# A minibinder against a DinB family protein

The surface we are looking at belongs to a DinB family protein from Bacteroidota. It is mostly helical, with a largely hydrophobic stretch from the start of the chain, a more polar stretch near the end, and a few adjoining loops. Covering it is a minibinder of 63 residues and three helices.

Here is the target: MTLEQIMVKMTFDRWNALMKQFNTVLESLSDEQLQQEISPGRNRGIYLLGHLTAVHDSMIPLLDLGEKLYPEMEETFLRQPDRAAAQMPSAETLRHAWQQVSAVLDGHFAQMQPSDWFLKHTAVSTEDFANEPYRNKLNIIVTRASHLAYHLGQFILIR

And here is the starting binder: RLSREEAEEIEREFEKNVGDAFRRALRAYLNGKLSESEFLFKFLSLLEFLEFFGEFFEEYFGV

Backbone model:
């Protein structure tokens, strides 16, 4: 295997494991449990689900894979804290959005070659990338894996 | 107890630190400061941290 092939494989072994762990916890929770805060005064599970969905949806354009599926979620789940929005989507709506964003990303990942992950992402200019080739698509998925791991650690606190 | 703002800052710094570690290791390898095996050890260690973080929660909190 080439170094690029090894790096991509190692990254996706982690990403897939984290996604499986998160989905296992999510599927174990009732809609009522999702309304609970991870601890008193903190974010609710339903807000964290919407936040993770919106962050992963943002990866689609960041990886040059197309447009967001749910651009309307940005305000509530990226720009505002929990309980700031007048309306919260239902647990059913957010579970569906999560599943759709996850499936679209998985479909793209399955079509990508190892070398594609070493191309620039859309938040870096061609000029900057020429000098900083480590600002690539693999950098994005590694940082999003860390974000997922962080919120998984919060999600397991929901009772 | 941390305020909401303090907790959000810790979250941002965590993700930033992982991304910085990735970029530092790859930059060092591309500039010839790390061998391939030294780089792969650092890269594996970074990714193992993410898995170990989840395993730590399972062991410590019983999930």
């Amino acid at each position: 295997m080439t170094l690029e092939q090894i790096m991509v494989k190692m990254t996706f072994d982690r990403w897939n494991a984290l996604m499986k762990q998160f989905n296992t916890v999510l599927e174990s929770l009732s809609d009522e449990q999702l309304q609970q805060e991870i601890s008193p005064g903190r974010n609710r599970g339903i807000y964290l689900l919407g936040h993770l969905t919106a962050v992963h949806d943002s990866m689609i354009p960041l990886l040059d894979l197309g447009e967001k599926l749910y651009p309307e979620m940005e305000e509530t789940f990226l720009r505002q804290p929990d309980r700031a929005a007048a309306q919260m989507p239902s647990a059913e709506t957010l579970r569906h959005a999560w599943q759709q964003v996850s499936a679209v990303l998985d479909g793209h990942f399955a079509q990508m070659q190892p070398s594609d992950w070493f191309l620039k992402h859309t938040a870096v200019s061609t000029e900057d990338f020429a000098n900083e080739p480590y600002r690539n698509k693999l950098n994005i998925i590694v940082t999003r894996a860390s974000h997922l791991a962080y919120h998984l650690g919060q999600f397991i606190l929901i009772r | 107890r941390l305020s909401r703002e303090e907790a959000e800052e810790i979250e941002r710094e965590f993700e930033k630190n992982v991304g910085d570690a990735f970029r530092r290791a790859l930059r060092a390898y591309l500039n010839g400061k790390l061998s391939e095996s030294e780089f792969l050890f650092k890269f594996l260690s970074l990714l193992e941290f993410l898995e170990f973080f989840g395993e730590f929660f399972e062991e410590y909190f019983g999930v």

Every structure and every effect on binding that follows is computed from a model of the interface, and none is measured. In each round, a script makes one or more mutations in the best design so far, which we call the template. Mutations are always in the binder.

1. We begin with R12K, and the variant is predicted to bind about as well as the template. Position 12 lies in the binder's first helix, where neither arginine nor lysine keeps up a contact with the target. The positive charge is also conserved, so the interface presumably sees little difference. We keep the starting design.

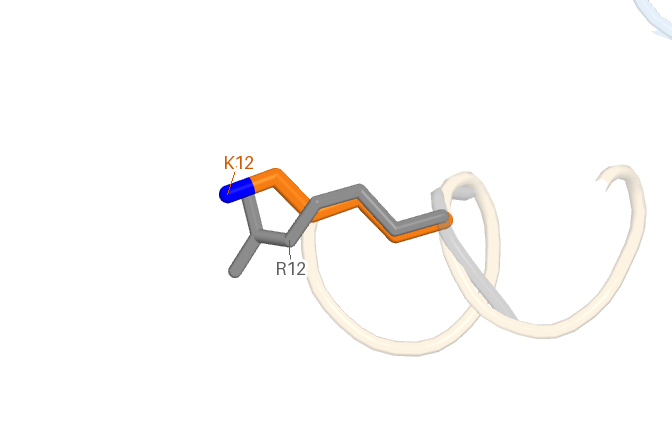
R12K, with the old side chain gray and the new one orange; target residues are blue in close-ups, but none is near enough to appear here. Each close-up shows one of several predicted models, with close polar atoms joined by dashes; the text follows the consensus of the predictions, so the two can differ.

2. Once V18N, G19S, E48Y and F57W are made, the modelled interaction is undermined. In the template, V18 in the first helix rests on target S146, and F57 in the third lies against target G153 and I156. Binder G19 and E48 only graze the target. The variant cannot be placed reliably, so its contacts are unknown. A polar asparagine or a bulky tryptophan might disturb the packing, but we cannot single out a cause. The template stays.

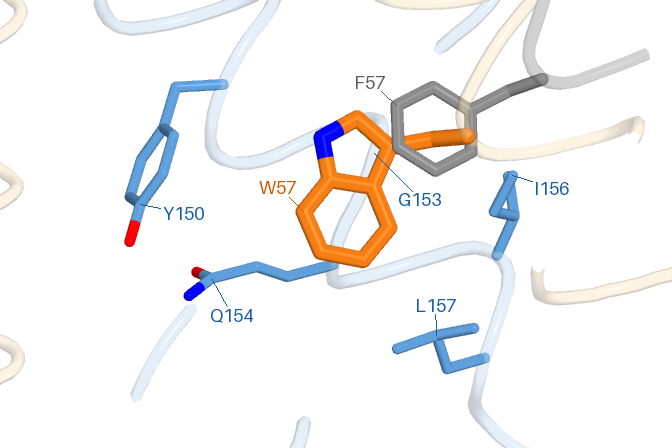
F57W, with target Y150, G153, Q154, I156 and L157.

3. Next come L2I, E15I, L30F and F53Y, and the computed verdict is an impaired binder. In the template, the backbone of L2 hydrogen-bonds to target R42, E15 forms a salt bridge with target R144, L30 brushes target P133, and F53 sits on target A149. The variant has no dependable pose. Isoleucine cannot make that salt bridge, which is one possible explanation among several. None of these mutations is kept.

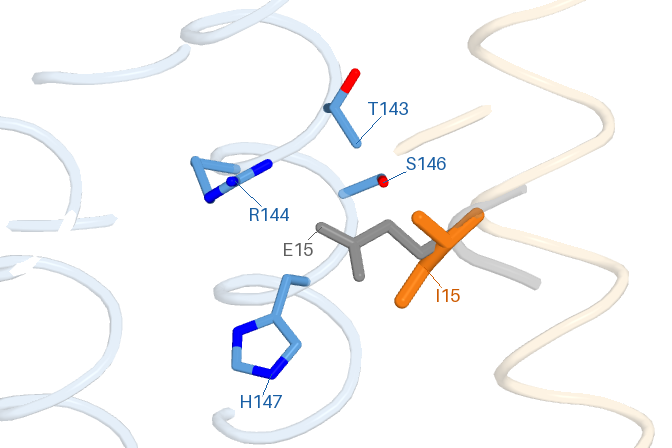
E15I, with target T143, R144, S146 and H147.

4. Our model estimates that E8D and E9D together boost binding. Each shortens an acidic side chain in the first helix by one carbon while keeping its charge. Neither position has a lasting contact with the target before or after, so the contacts do not explain the gain. Both aspartates go into the template.

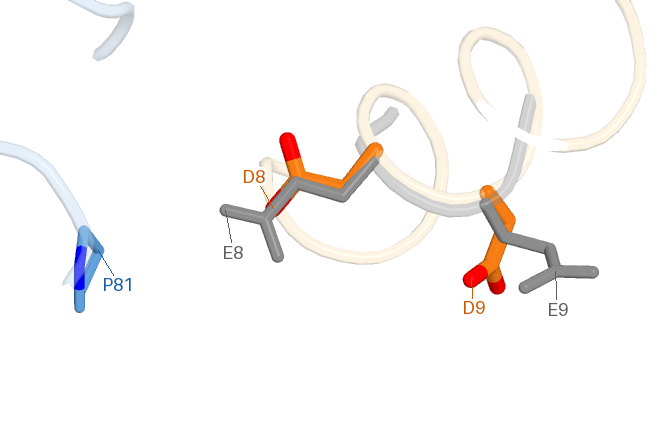
E8D and E9D, with target P81.

5. After L40I, the predicted affinity is lower. This residue in the second helix leans on target L3 as either leucine or isoleucine. The two are the same size, but isoleucine branches closer to the backbone and is somewhat less comfortable in a helix. Shape or helix stability may therefore matter, though the unchanged contact cannot settle it. We keep leucine.

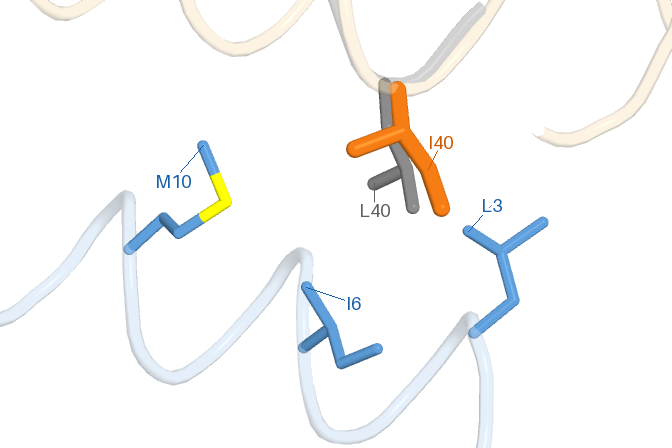
L40I, with target L3, I6 and M10.

6. Predicted affinity for the variant with R27S and F43W goes down sharply. In the template, R27 in the first helix lies against target Y134, while F43 in the second nestles among target M7, M10 and V142. No trustworthy arrangement emerges for the variant. Serine may be too short to reach the tyrosine, or tryptophan too large for the hydrophobic patch, and this round cannot separate the two. Both are discarded.

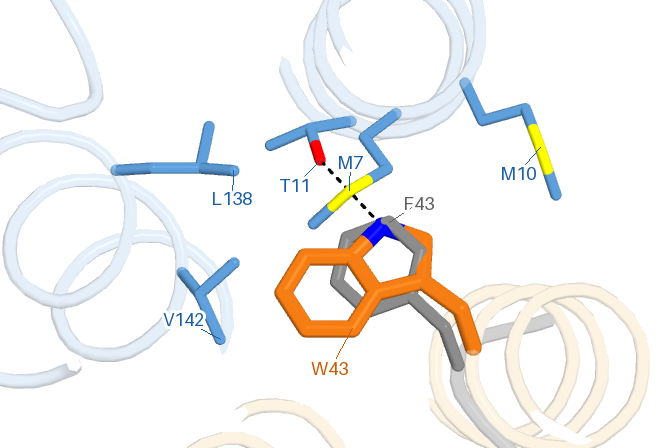
F43W, with target M7, M10, T11, L138 and V142.

7. As for L30Y, the variant is expected to bind much like the template. The leucine, late in the first helix, touches target P133, and the larger tyrosine also reaches target Y134. Elsewhere, the backbone of binder G54 gains a hydrogen bond to target Q21 and binder F61 meets target I156, while binder F43 loses target V142. Added contacts, then, need not improve a prediction. The template is unchanged.

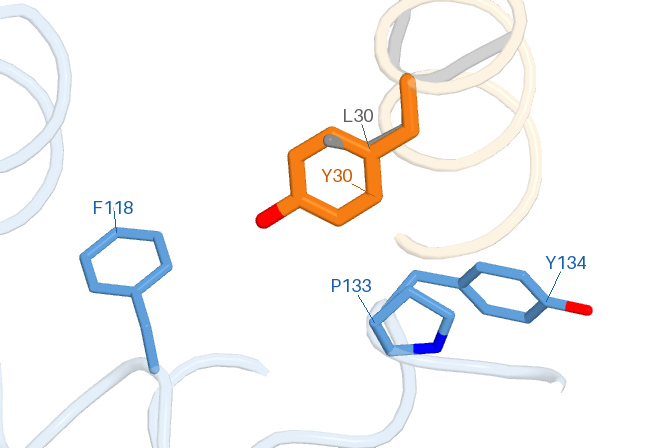
L30Y, with target F118, P133 and Y134.

8. Once E15M is made, the predicted interaction is weakened. The glutamate, in the first helix, lies against target T143 and H147 and pairs its charge with target R144. Methionine still touches H147 and now meets target S146, but the T143 contact and the salt bridge are gone. Because this mutation comes alone, we can reasonably infer that neutral packing is a poor substitute for the charge pair. Glutamate stays.

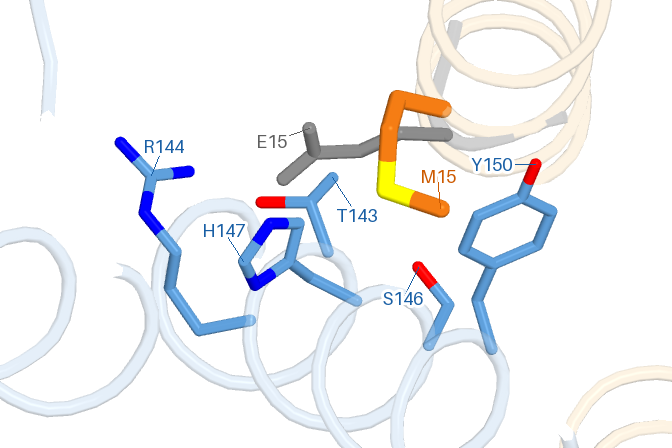
E15M, with target T143, R144, S146, H147 and Y150.

9. For R23L with L44A, the computed verdict is a severely impaired binder. In the template, R23 in the first helix rests against target Y134 and N139 and hydrogen-bonds to the latter, while L44 in the second covers target M10. The model cannot settle on a pose for the variant. Leucine has no side-chain hydrogen bond to offer, and alanine has little hydrophobic reach, so either or both could be responsible. Neither is retained.

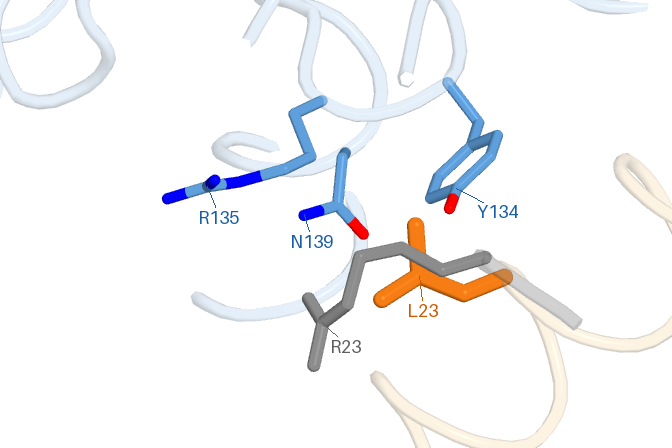
R23L, with target Y134, R135 and N139.

10. Our model estimates that E11R, E15Y, E36A and F61R together greatly diminish binding. In the template, E11 hydrogen-bonds to target H147 and H151, one helical turn from E15 and its salt bridge. Binder E36 touches target L3, and F61 has no regular partner. The variant's placement is uncertain. Reversing one charge and removing its neighbour plausibly spoils the match to the target's histidines and arginine, although no mutation is isolated. The template stands.

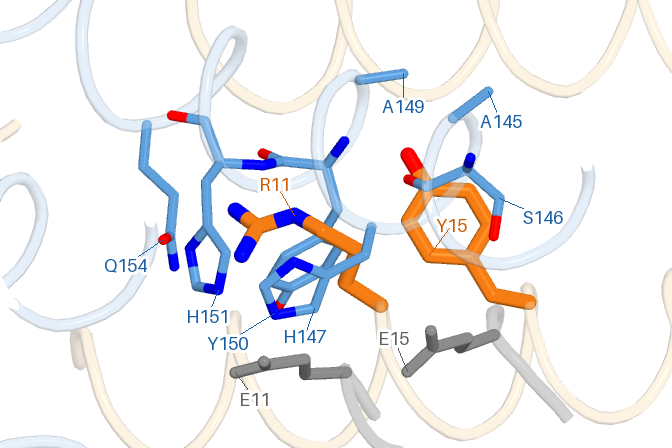
E15Y and E11R, with target residues including S146, H147, Y150 and H151.

11. After L30Y, L50S, E58M and V63N, the predicted affinity is much higher. Binder Y30 again spans target P133 and Y134. Binder L50, at the start of the third helix, contacts target R14, A145 and S146 in the template, whereas serine has no stable partner. Positions 58 and 63 have none before or after. Elsewhere, binder A7, I10 and L47 gain contacts with target R42, Y150 and V142 respectively, and binder E51 loses its packing and salt bridge with target R14. Such scattered changes suggest that the binder settles differently. L30Y alone makes little difference in round 7, so the others probably contribute, but we cannot say which. All four enter the template.

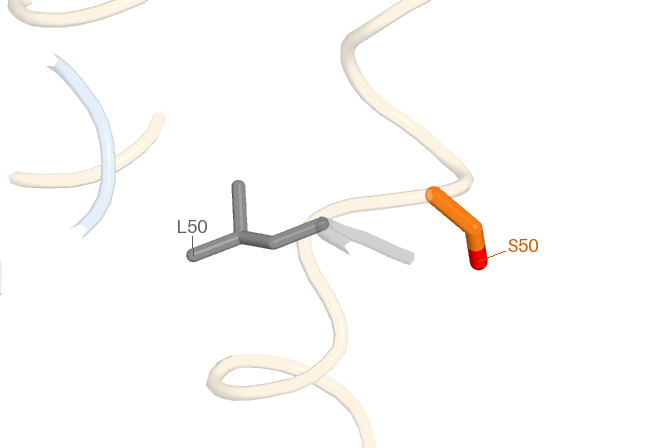
L50S, with the old binder laid onto the new pose and no target residue near enough to draw.

12. Predicted affinity for the variant with E11L and E15Q falls steeply. In the template, E11 now hydrogen-bonds to target H51 as well as H147 and H151, and E15 still pairs with target R144. We have no reliable pose for the variant. Leucine cannot make those hydrogen bonds, and glutamine keeps the shape of glutamate without its charge, so lost polar pairing is a likely explanation. Both glutamates remain.

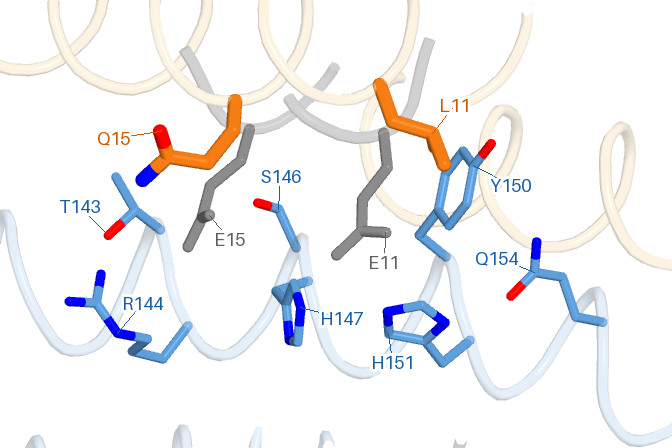
E11L and E15Q, with target residues including R144, H147, Y150 and H151.

13. With G54L, the binder is predicted to hold the target far more loosely. The glycine, in the third helix, has no persistent contact, while leucine reaches target L152. New hydrogen bonds link the backbones of binder S3 and A7 to target R42 and Y150, and binder S50 to target R14. However, binder A7, I10 and E11 lose their packing against target R42, Y150 and H151 respectively. The added bulk may shift the binder at the expense of its first helix. We keep glycine.

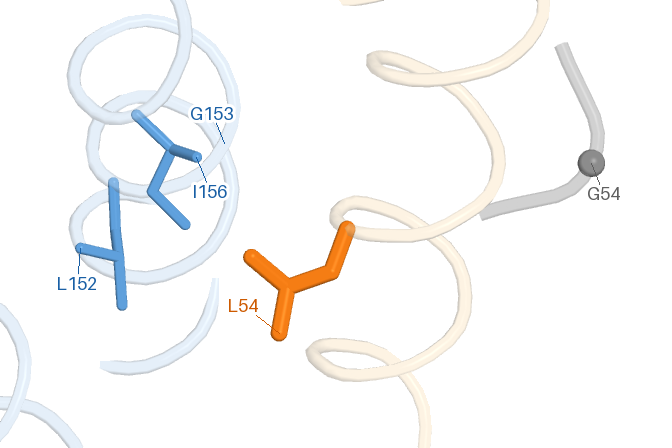
G54L, with target L152, G153 and I156.

14. Once E11I and R23K are made, the modelled interaction is badly undermined. In the template, E11 bonds to the target's histidines and R23 to target N139, but the variant cannot be positioned with any certainty. Isoleucine has no polar group, and lysine keeps the charge of arginine without its flat, hydrogen-bonding end. Either loss could matter, and neither mutation is carried forward.

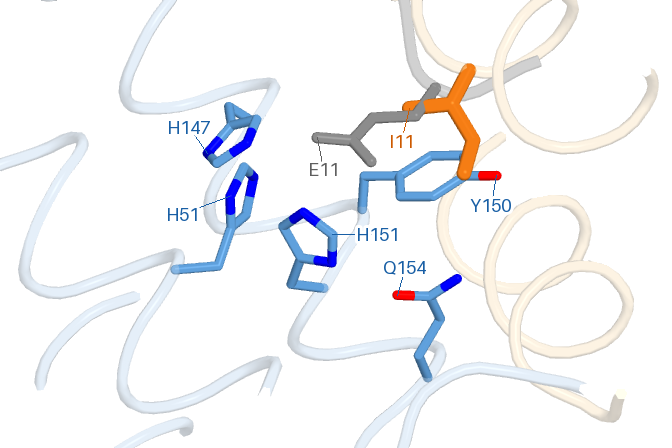
E11I, with target H51, H147, Y150, H151 and Q154.

15. For R27K, the computed verdict is an impaired binder. Both side chains lie against target Y134. Binder F22, F57 and M58 pick up target N136, Y150 and L157 respectively, but binder A7 and I10 lose their packing, and E11 loses its hydrogen bond to target H51. Arginine's flat end may suit the tyrosine ring better and help seat the helix, which would also fit the serine result in round 6. Arginine stays.

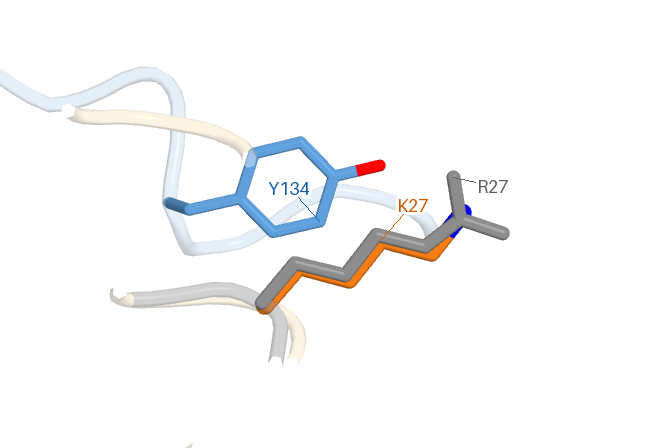
R27K, with target Y134.

16. Our model estimates that F43Y boosts binding. The ring, in the second helix, stays against target M7 and M10, and the tyrosine adds a hydrogen bond to target T11. Its contact with target V142 goes, as does the packing of binder E11 against target H151. The likely benefit is a hydroxyl that finds a polar partner beside a hydrophobic patch, with less added bulk than tryptophan brings. This mutation joins the template.

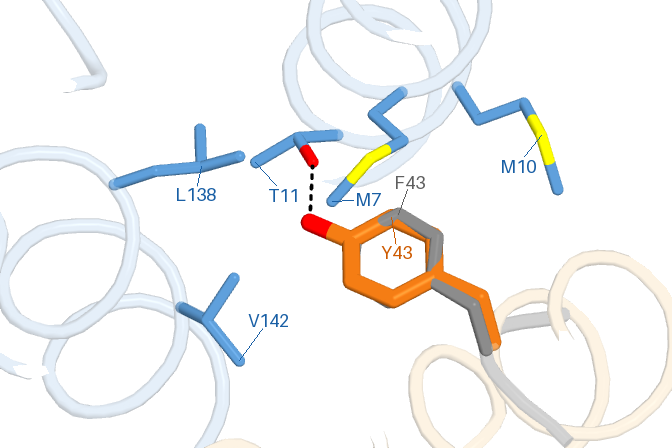
F43Y, with target M7, M10, T11, L138 and V142.

The best design overall is the one from round 16, carrying E8D, E9D, L30Y, F43Y, L50S, E58M and V63N. It is predicted to bind far better than the starting design, and its interface is modelled with confidence.

Here is its sequence: RLSREEADDIEREFEKNVGDAFRRALRAYYNGKLSESEFLFKYLSLLEFSEFFGEFFMEYFGN

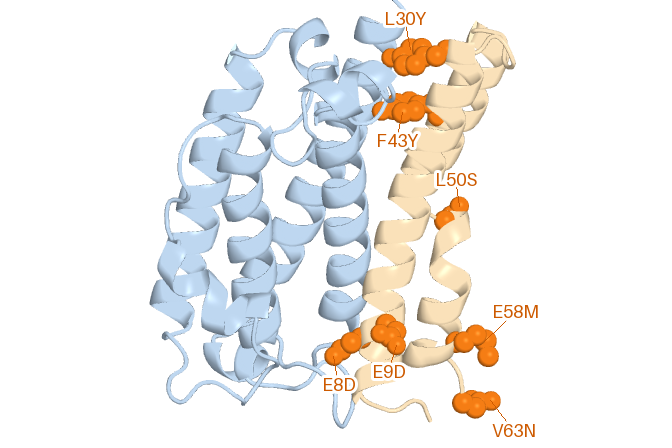
The whole final complex, with the target pale blue, the binder pale orange, and the side chains that differ from the start as orange spheres.

So what does this target want? Along the binder's first helix, the predictions favor glutamate at 11, facing target H51, H147 and H151, and at 15, facing target R144. They favor arginine at 23 and 27, around target Y134 and N139. Single mutations support positions 15 and 27, while 11 and 23 change only in combinations. Binder F14, V18, F22 and L26 supply hydrophobic packing alongside them.

On the second helix, the predictions favor hydrophobic side chains at 39, 40, 44 and 47 over target L3, M7 and M10, with leucine preferred to isoleucine at 40 and a tyrosine at 43 to reach target T11. In the final model, binder F49, F53, F56, Y60 and F61 also lay aromatic rings along the target helix from A145 to L157, though none is tested alone.

The predictions argue against removing the interface glutamates' charges, treating lysine as equivalent to arginine at 27, or putting a bulky residue in place of glycine at 54. They favor judging each mutation across the whole interface, since a contact gained in one place can come with packing lost in another.